Researcher: The target is a type 1 glutamine amidotransferase from Alphaproteobacteria.

Target sequence: MRLAILITNTDHSDFAGARPDDAVKFSRFVALARPDWSCTSFDLPRGDALPKLEDFDGFIIGGSPAFLSDDRPWIAPLLEFIRAAHADRVPLLGTCFGHQAIAAALGGRVGRNGEGWGHGLLELQMFQVPPWMKGAPKVRRLYGSHAEQVLDLPDNATVWCASEGCPIAGFFVENSIFTTQHHPEISADFMADLVDHLADYMGAEVTEKARASLIDEADNAAFAEAAAQFFEQAIRA

Starting minibinder: MKKTLEELIRDELFDELLQEVVRRKNGRVNPGDTYKVFKELKARIEKGEIEITEETLGELANYMIREMAKVRRERLARQ

Computed backbone of the complex, before any changes:
Amino acid sequence: MRLAILITNTDHSDFAGARPDDAVKFSRFVALARPDWSCTSFDLPRGDALPKLEDFDGFIIGGSPAFLSDDRPWIAPLLEFIRAAHADRVPLLGTCFGHQAIAAALGGRVGRNGEGWGHGLLELQMFQVPPWMKGAPKVRRLYGSHAEQVLDLPDNATVWCASEGCPIAGFFVENSIFTTQHHPEISADFMADLVDHLADYMGAEVTEKARASLIDEADNAAFAEAAAQFFEQAIRA
Amino acid sequence: MKKTLEELIRDELFDELLQEVVRRKNGRVNPGDTYKVFKELKARIEKGEIEITEETLGELANYMIREMAKVRRERLARQ
Repeated sequence: MRLAILITNTDHSDFAGARPDDAVKFSRFVALARPDWSCTSFDLPRGDALPKLEDFDGFIIGGSPAFLSDDRPWIAPLLEFIRAAHADRVPLLGTCFGHQAIAAALGGRVGRNGEGWGHGLLELQMFQVPPWMKGAPKVRRLYGSHAEQVLDLPDNATVWCASEGCPIAGFFVENSIFTTQHHPEISADFMADLVDHLADYMGAEVTEKARASLIDEADNAAFAEAAAQFFEQAIRA
Repeated sequence: MKKTLEELIRDELFDELLQEVVRRKNGRVNPGDTYKVFKELKARIEKGEIEITEETLGELANYMIREMAKVRRERLARQ
């Protein structure tokens, strides 16, 4: 399996530079389930061109502190890329910003749901489990950090999970789109560092709740298996 | 803090409840309305006011669907 990782992360701070980048994070995430798969990254904020759809078996669209409404030259081309991939049934996995971008590209709506953030280790409630997750390990907890969320689904989208304050924490469309609002690619250590890094910005209440949540473990490997089965079934379809 | 076996079994029943609601509605649910009703029902079950079992699942699904209709009417009335 040959995957492209579309990096959307705009955090170029010293904090980010001292840690593995998204290319490394997503390659390690994929390797949790399929170590023999190849990952090629394209850093859209840094000016990489979008790849051709036919050059890869599937695409992962990562997260960002950026908003879809930001004035960034790579956002509109990314939304067009998503629409083209969907029209051709090319498999897309979206996380965080990528989940929101897929929803928006296909006619959904993204915005705030009140004043709250999803931040820390977030528990998931299952809505409608897609076929590629049945009989797979349960995905109960994922790390999250988001101010915006999908407020309205695109047509033909189905919610597979919700989390606290985030009723659309993941959706799928047919057999070629699979998404989560959350971050299956980040480690416990990275999440702890991120919670501390953002503490002044988030405020004490959000930070203390996030820290308390980190005593439990995320289900990154279970989600990696679900993602791998998603890509495998989409190619065979 | 680790969940007890009883809590893990109940989590499975909560997932089954949500899936049954979505199935009975043929996927035609508003996620926000559904989640709001689910959270309120879950809290009552966790307090012991209502029991969730394989035998009560169908009744709870119908209850949720009725409450979701009320929440939908309230939401649309505010627009």

Modeller: All structures and binding effects here are computed, not measured.

Researcher: The first candidate is E12D+V29I. Binder E12 rests against target K138 and forms salt bridges with it and R140, while V29 has no steady contact. What happens?

Modeller: It ranks better and becomes the baseline. The shorter D12 loses the packing but keeps both bridges, and I29 reaches target F127. That added hydrophobic contact may help, though neither edit is tested alone.

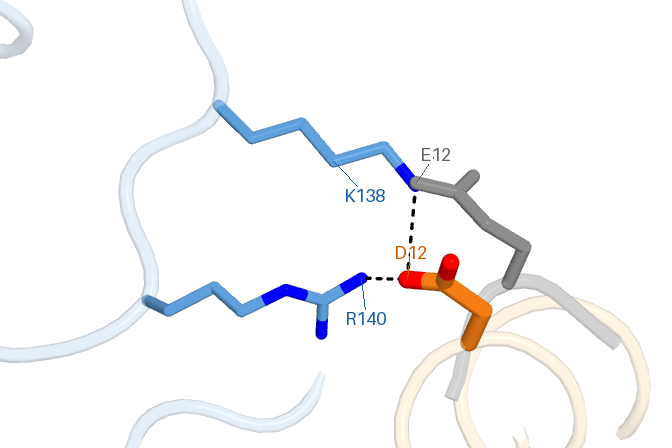
E12D beside target K138 and R140, with the old side chain gray, the new one orange and target residues blue. Dashes in these pictures mark polar contacts in a single prediction; only those that persist from model to model count as bonds in the text.

Researcher: What about K2R+K3W? In the binder's opening loop, K2 grazes target D216 and K3 pairs with target E123.

Modeller: The pair is predicted to be neutral, so the baseline stays. R2 has no steady partner, and W3 lies against target R140 and R141. Binder D11 replaces D15 in bridging to R140. New packing may offset the lost E123 bridge.

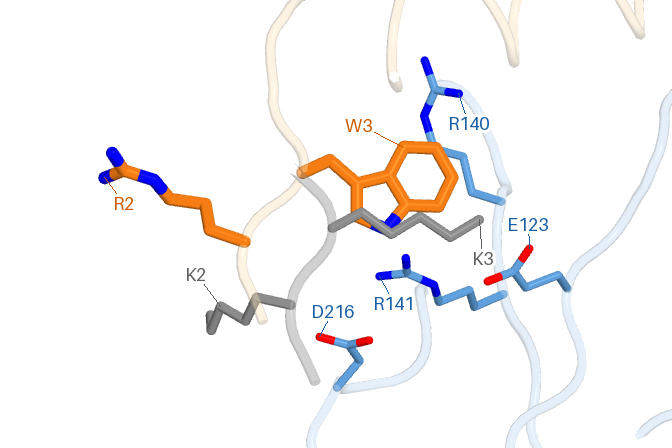
K3W and K2R with target E123, R140, R141 and D216.

Researcher: And P31V+F38L, in helix 2? P31 sits against target V159 and I168, and F38 against target Q125.

Modeller: Predicted affinity is far lower. V31 meets target F127, V159 and P167 but not I168, while L38 keeps its partner. Binder D15 loses its hydrogen bond to the backbone of target M126, and binder L18 its packing there, suggesting that the disturbance spreads to helix 1.

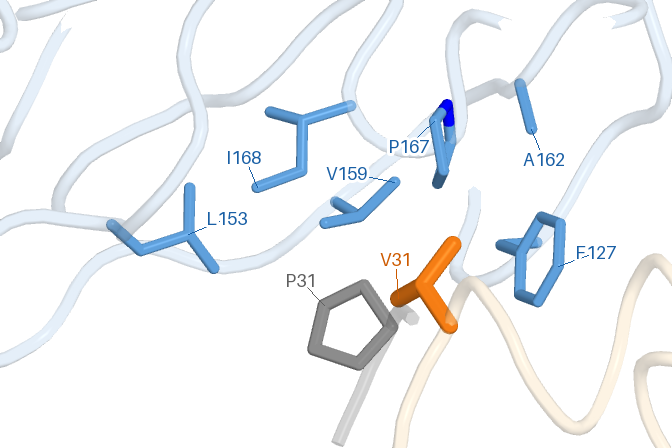
P31V among target F127, V159, P167 and I168.

Researcher: How does K3L+G27Q fare? K3 has its salt bridge to target E123, and loop residue G27 brushes target Q128.

Modeller: It ranks worse. Neither new side chain finds a steady contact, and binder D15 again loses its bond to target M126. Giving up polar contacts with nothing in return is the likely cost.

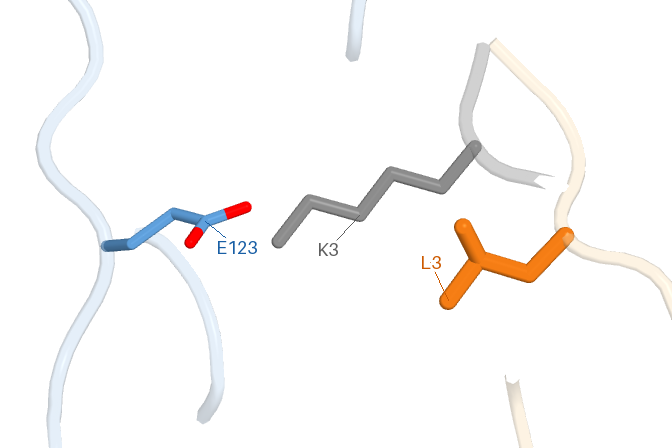
K3L beside target E123.

Researcher: Next is D11S+G32N. In helix 1, D11 lies near target E123; in helix 2, G32 just reaches target P167.

Modeller: This is predicted to be beneficial, and both edits join the baseline. S11 removes a pairing of like charges and grazes target Q125 and R140. N32 rests on target P167 and hydrogen-bonds to the L151 backbone. Either could explain the gain. Meanwhile, binder D15 switches its bridge from target R140 to K138, and binder Y35 loses packing against target S163 and E164.

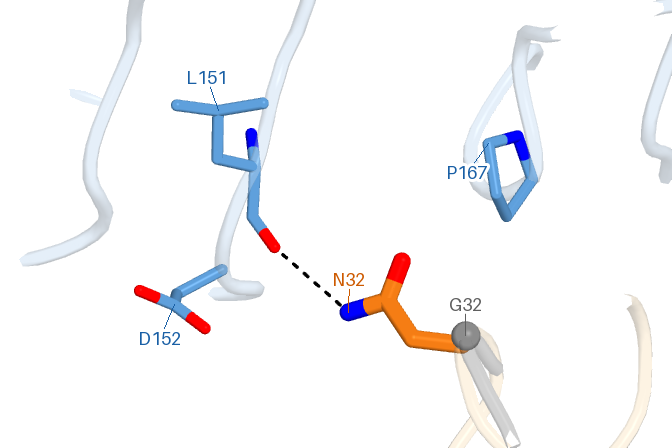
G32N with target L151, D152 and P167.

Researcher: What does D12Y+F14N+Q19N do to helix 1? D12 bridges to target K138 and R140, F14 skims target Q125, and Q19 leans on target M126.

Modeller: It ranks far worse. The binder adopts a different pose, with none of the new residues in steady contact. Losing the acid beside two basic residues may contribute, but the edits cannot be separated.

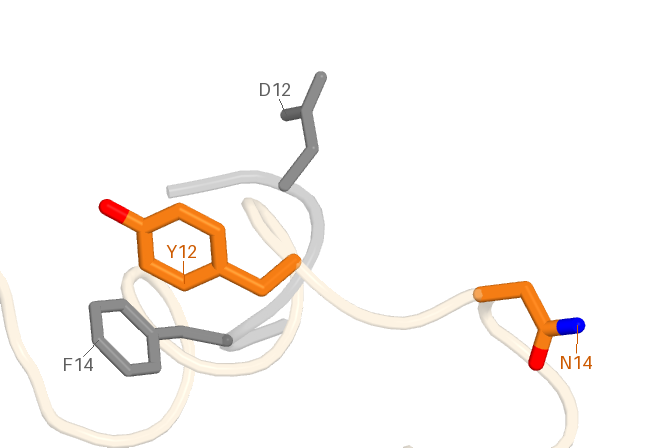
D12Y and F14N, with the old binder laid onto the new pose.

Researcher: And L18I+Y35F? L18 covers target Q125, M126 and F127. Y35 contacts target A162 and P167 and hydrogen-bonds to the backbone at S163 and G165.

Modeller: These are predicted to be strongly deleterious together. I18 keeps the same partners, while F35 shifts onto target Q125, A162, S163 and E164 without hydrogen bonds. The missing hydroxyl is a plausible cause, though isoleucine's branching could also matter.

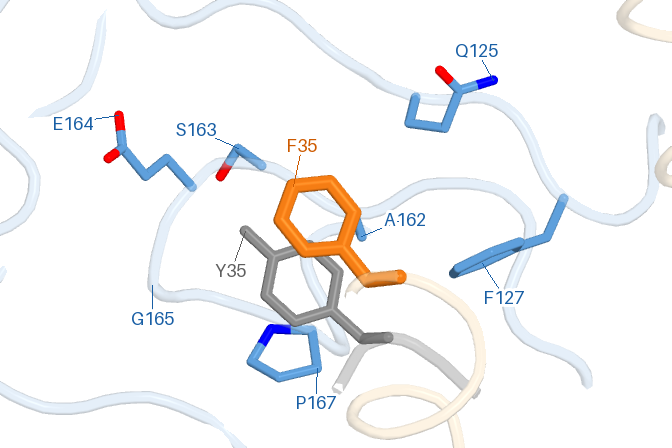
Y35F with target Q125, A162, S163, E164, G165 and P167.

Researcher: What of L8Q+L18F? L8 lightly touches target R140, and L18 lies along target Q125 to F127.

Modeller: Predicted affinity is much lower. Both positions keep their partners, so the contacts do not explain the drop.

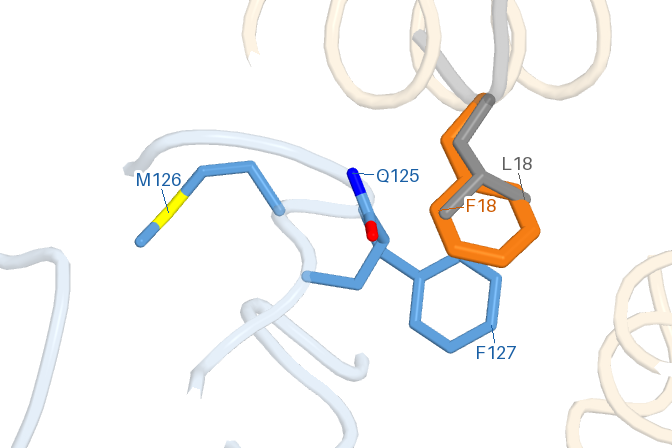
L18F against target Q125, M126 and F127.

Researcher: Then comes F14E+D15N. F14 skims target Q125. D15 nestles against target M126, bonds to its backbone and bridges to K138.

Modeller: The candidate ranks far worse and cannot be placed reliably on the target. Asparagine lacks the charge for that bridge, which may matter, as might replacing the hydrophobic F14 with an acid.

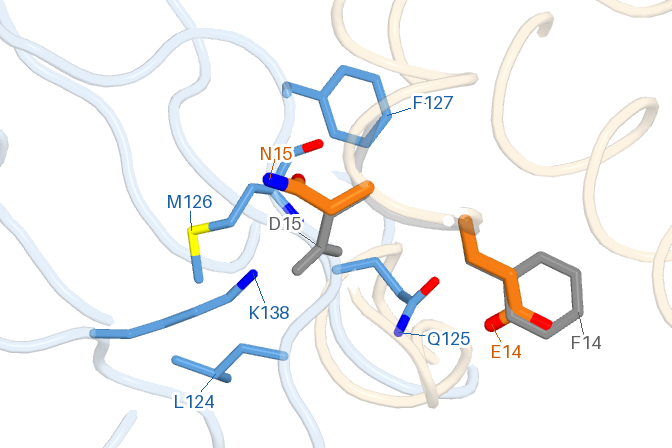
D15N and F14E laid onto the earlier pose, near target Q125, M126 and K138.

Researcher: How about L5E+Q19M+N32F? L5 has no steady contact, Q19 leans on target M126, and N32 touches target P167 and bonds to the L151 backbone.

Modeller: Predicted affinity is higher, and all three enter the baseline. E5 remains without a partner, M19 spans target M126, F127 and Q128, and F32 covers target L151, P167 and I168. Broader hydrophobic packing seems to outweigh the losses: N32's hydrogen bond, binder Y35's bond to target S163, and binder V22's contact with target Q128.

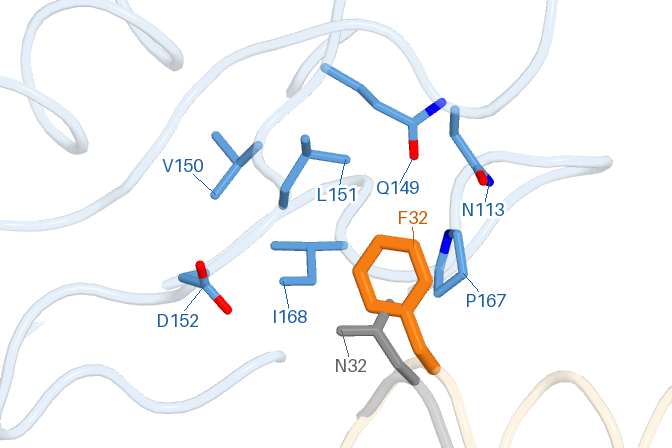
N32F among target L151, P167 and I168.

Researcher: And P31L+K42L? P31 sits against target V159 and I168, while K42, further along helix 2, grazes target Q125.

Modeller: It ranks far worse, with no dependable pose. Both candidates replacing P31 fare badly, hinting that its compact ring suits this spot, but each carries a second edit.

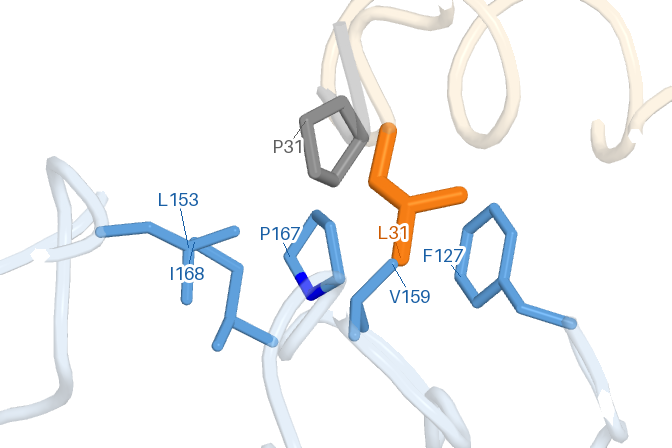
P31L laid onto the earlier pose, near target F127, V159 and I168.

Researcher: What happens with K2N+F32Y+K42Y? K2 and K42 brush target D216 and Q125 respectively, and F32 covers target L151, P167 and I168.

Modeller: The combination is predicted to be highly deleterious. Its placement is too uncertain for contacts to show which edit is responsible.

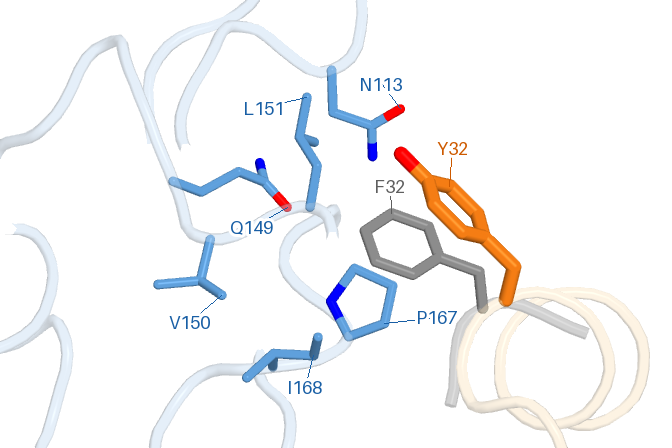
F32Y laid onto the earlier pose, near target L151, P167 and I168.

Researcher: Consider K3Q+D12Y+L18G. K3 pairs with target E123, D12 with target K138 and R140, and L18 covers target Q125 to F127.

Modeller: Predicted affinity is far lower. The pose changes, and none of the three positions holds a steady contact. Removing salt bridges and a hydrophobic anchor together probably costs too much, and glycine may also loosen the helix.

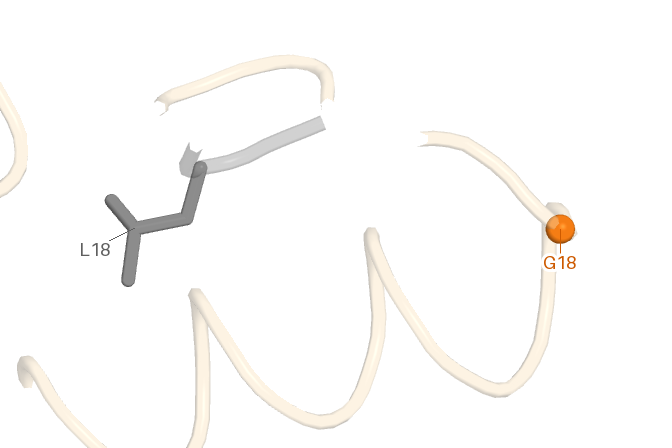
L18G, with the old binder laid onto the new pose.

Researcher: What about M19E+F32Y? M19 spans target M126 to Q128, and F32 lies on target L151, P167 and I168.

Modeller: This ranks worse. Y32 keeps that packing and adds hydrogen bonds to target Q149 and the V150 backbone, and binder V22 regains target Q128. E19, however, only grazes target F127. Losing methionine's packing is a likely cost, although burying tyrosine's hydroxyl may carry its own.

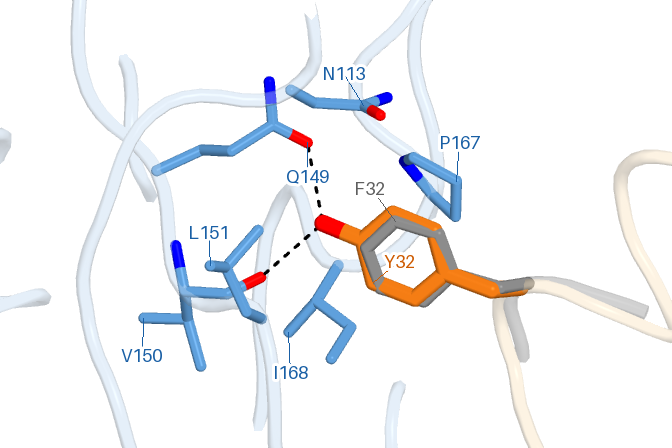
F32Y with target Q149, V150, L151, P167 and I168.

Researcher: And K2N+L8Y? K2 has a glancing contact with target D216, as L8 does with target R140.

Modeller: Predicted affinity is about unchanged, and the baseline stands. N2 has no steady contact, while Y8 settles against target R140, apparently adding little. This suggests K2N was not the main problem in K2N+F32Y+K42Y.

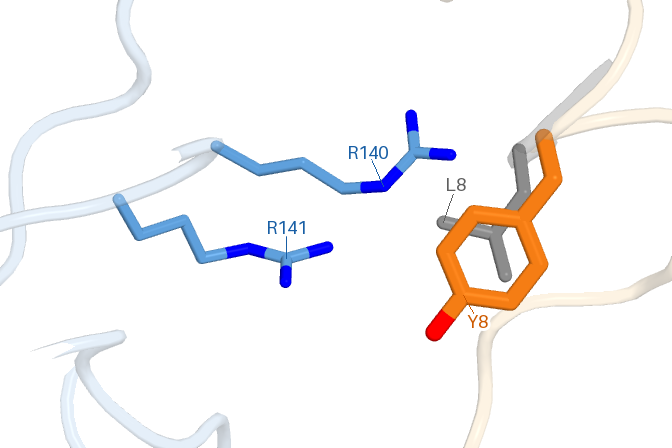
L8Y beside target R140 and R141.

Researcher: How does F32L+Y35N fare? F32 covers target L151, P167 and I168, and Y35 rests on target A162 and P167.

Modeller: It ranks far worse, and no reliable pose emerges. The smaller side chains probably cannot cover the surface that the two rings share around target P167.

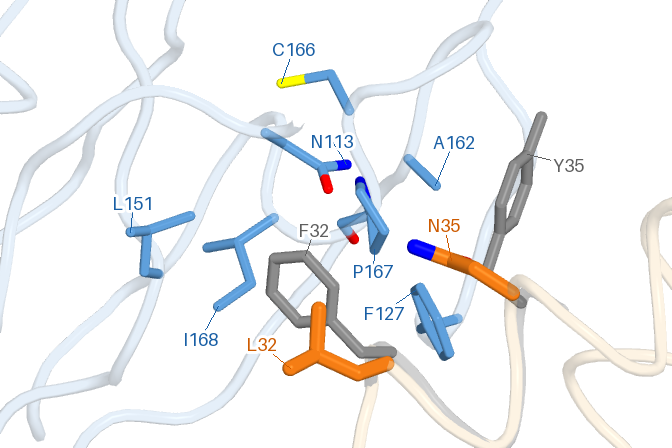
F32L and Y35N laid onto the earlier pose, near target L151, A162, P167 and I168.

Researcher: Which design is best overall?

Modeller: The one carrying L5E+D11S+E12D+Q19M+V29I+G32F. It ranks far better than the start, and its interface is predicted with confidence.

Final sequence: MKKTEEELIRSDLFDELLMEVVRRKNGRINPFDTYKVFKELKARIEKGEIEITEETLGELANYMIREMAKVRRERLARQ

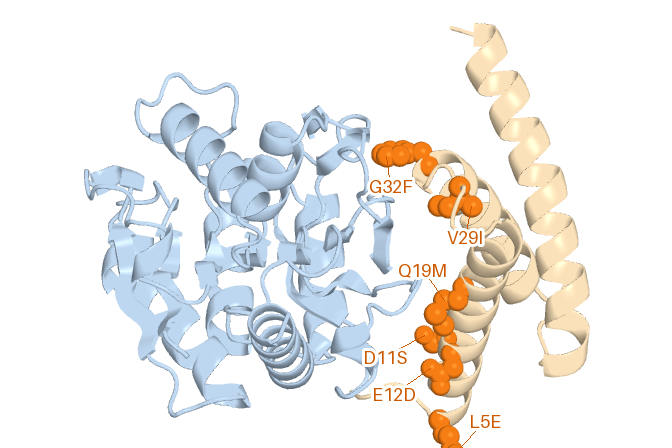
The final complex, with the target pale blue, the binder pale orange and side chains that differ from the start as orange spheres.

Researcher: What does this target want from a binder?

Modeller: The predictions favor hydrophobic coverage of two neighboring patches. Binder L18, M19, V22, I29, T34 and F38 cover target Q125 to Q128, especially F127. On the second patch, a compact P31 meets target V159 and I168, while aromatic F32 and Y35 flank target P167.

Around these, they favor complementary charges: binder K3 facing target E123, acids at binder 12 and 15 near target K138 and R140, and perhaps an uncharged residue at binder 11. D15 also bonds to the backbone of target M126. Binder K39 pairs with target E164, though no edit tests it.

They disfavor candidates that replace binder L18, P31 or Y35, strip the acid from 12 or 15, or put one at 19. Extra aromatics near target R140 bring no clear predicted gain. Because every candidate combines edits, each single-position preference remains an inference.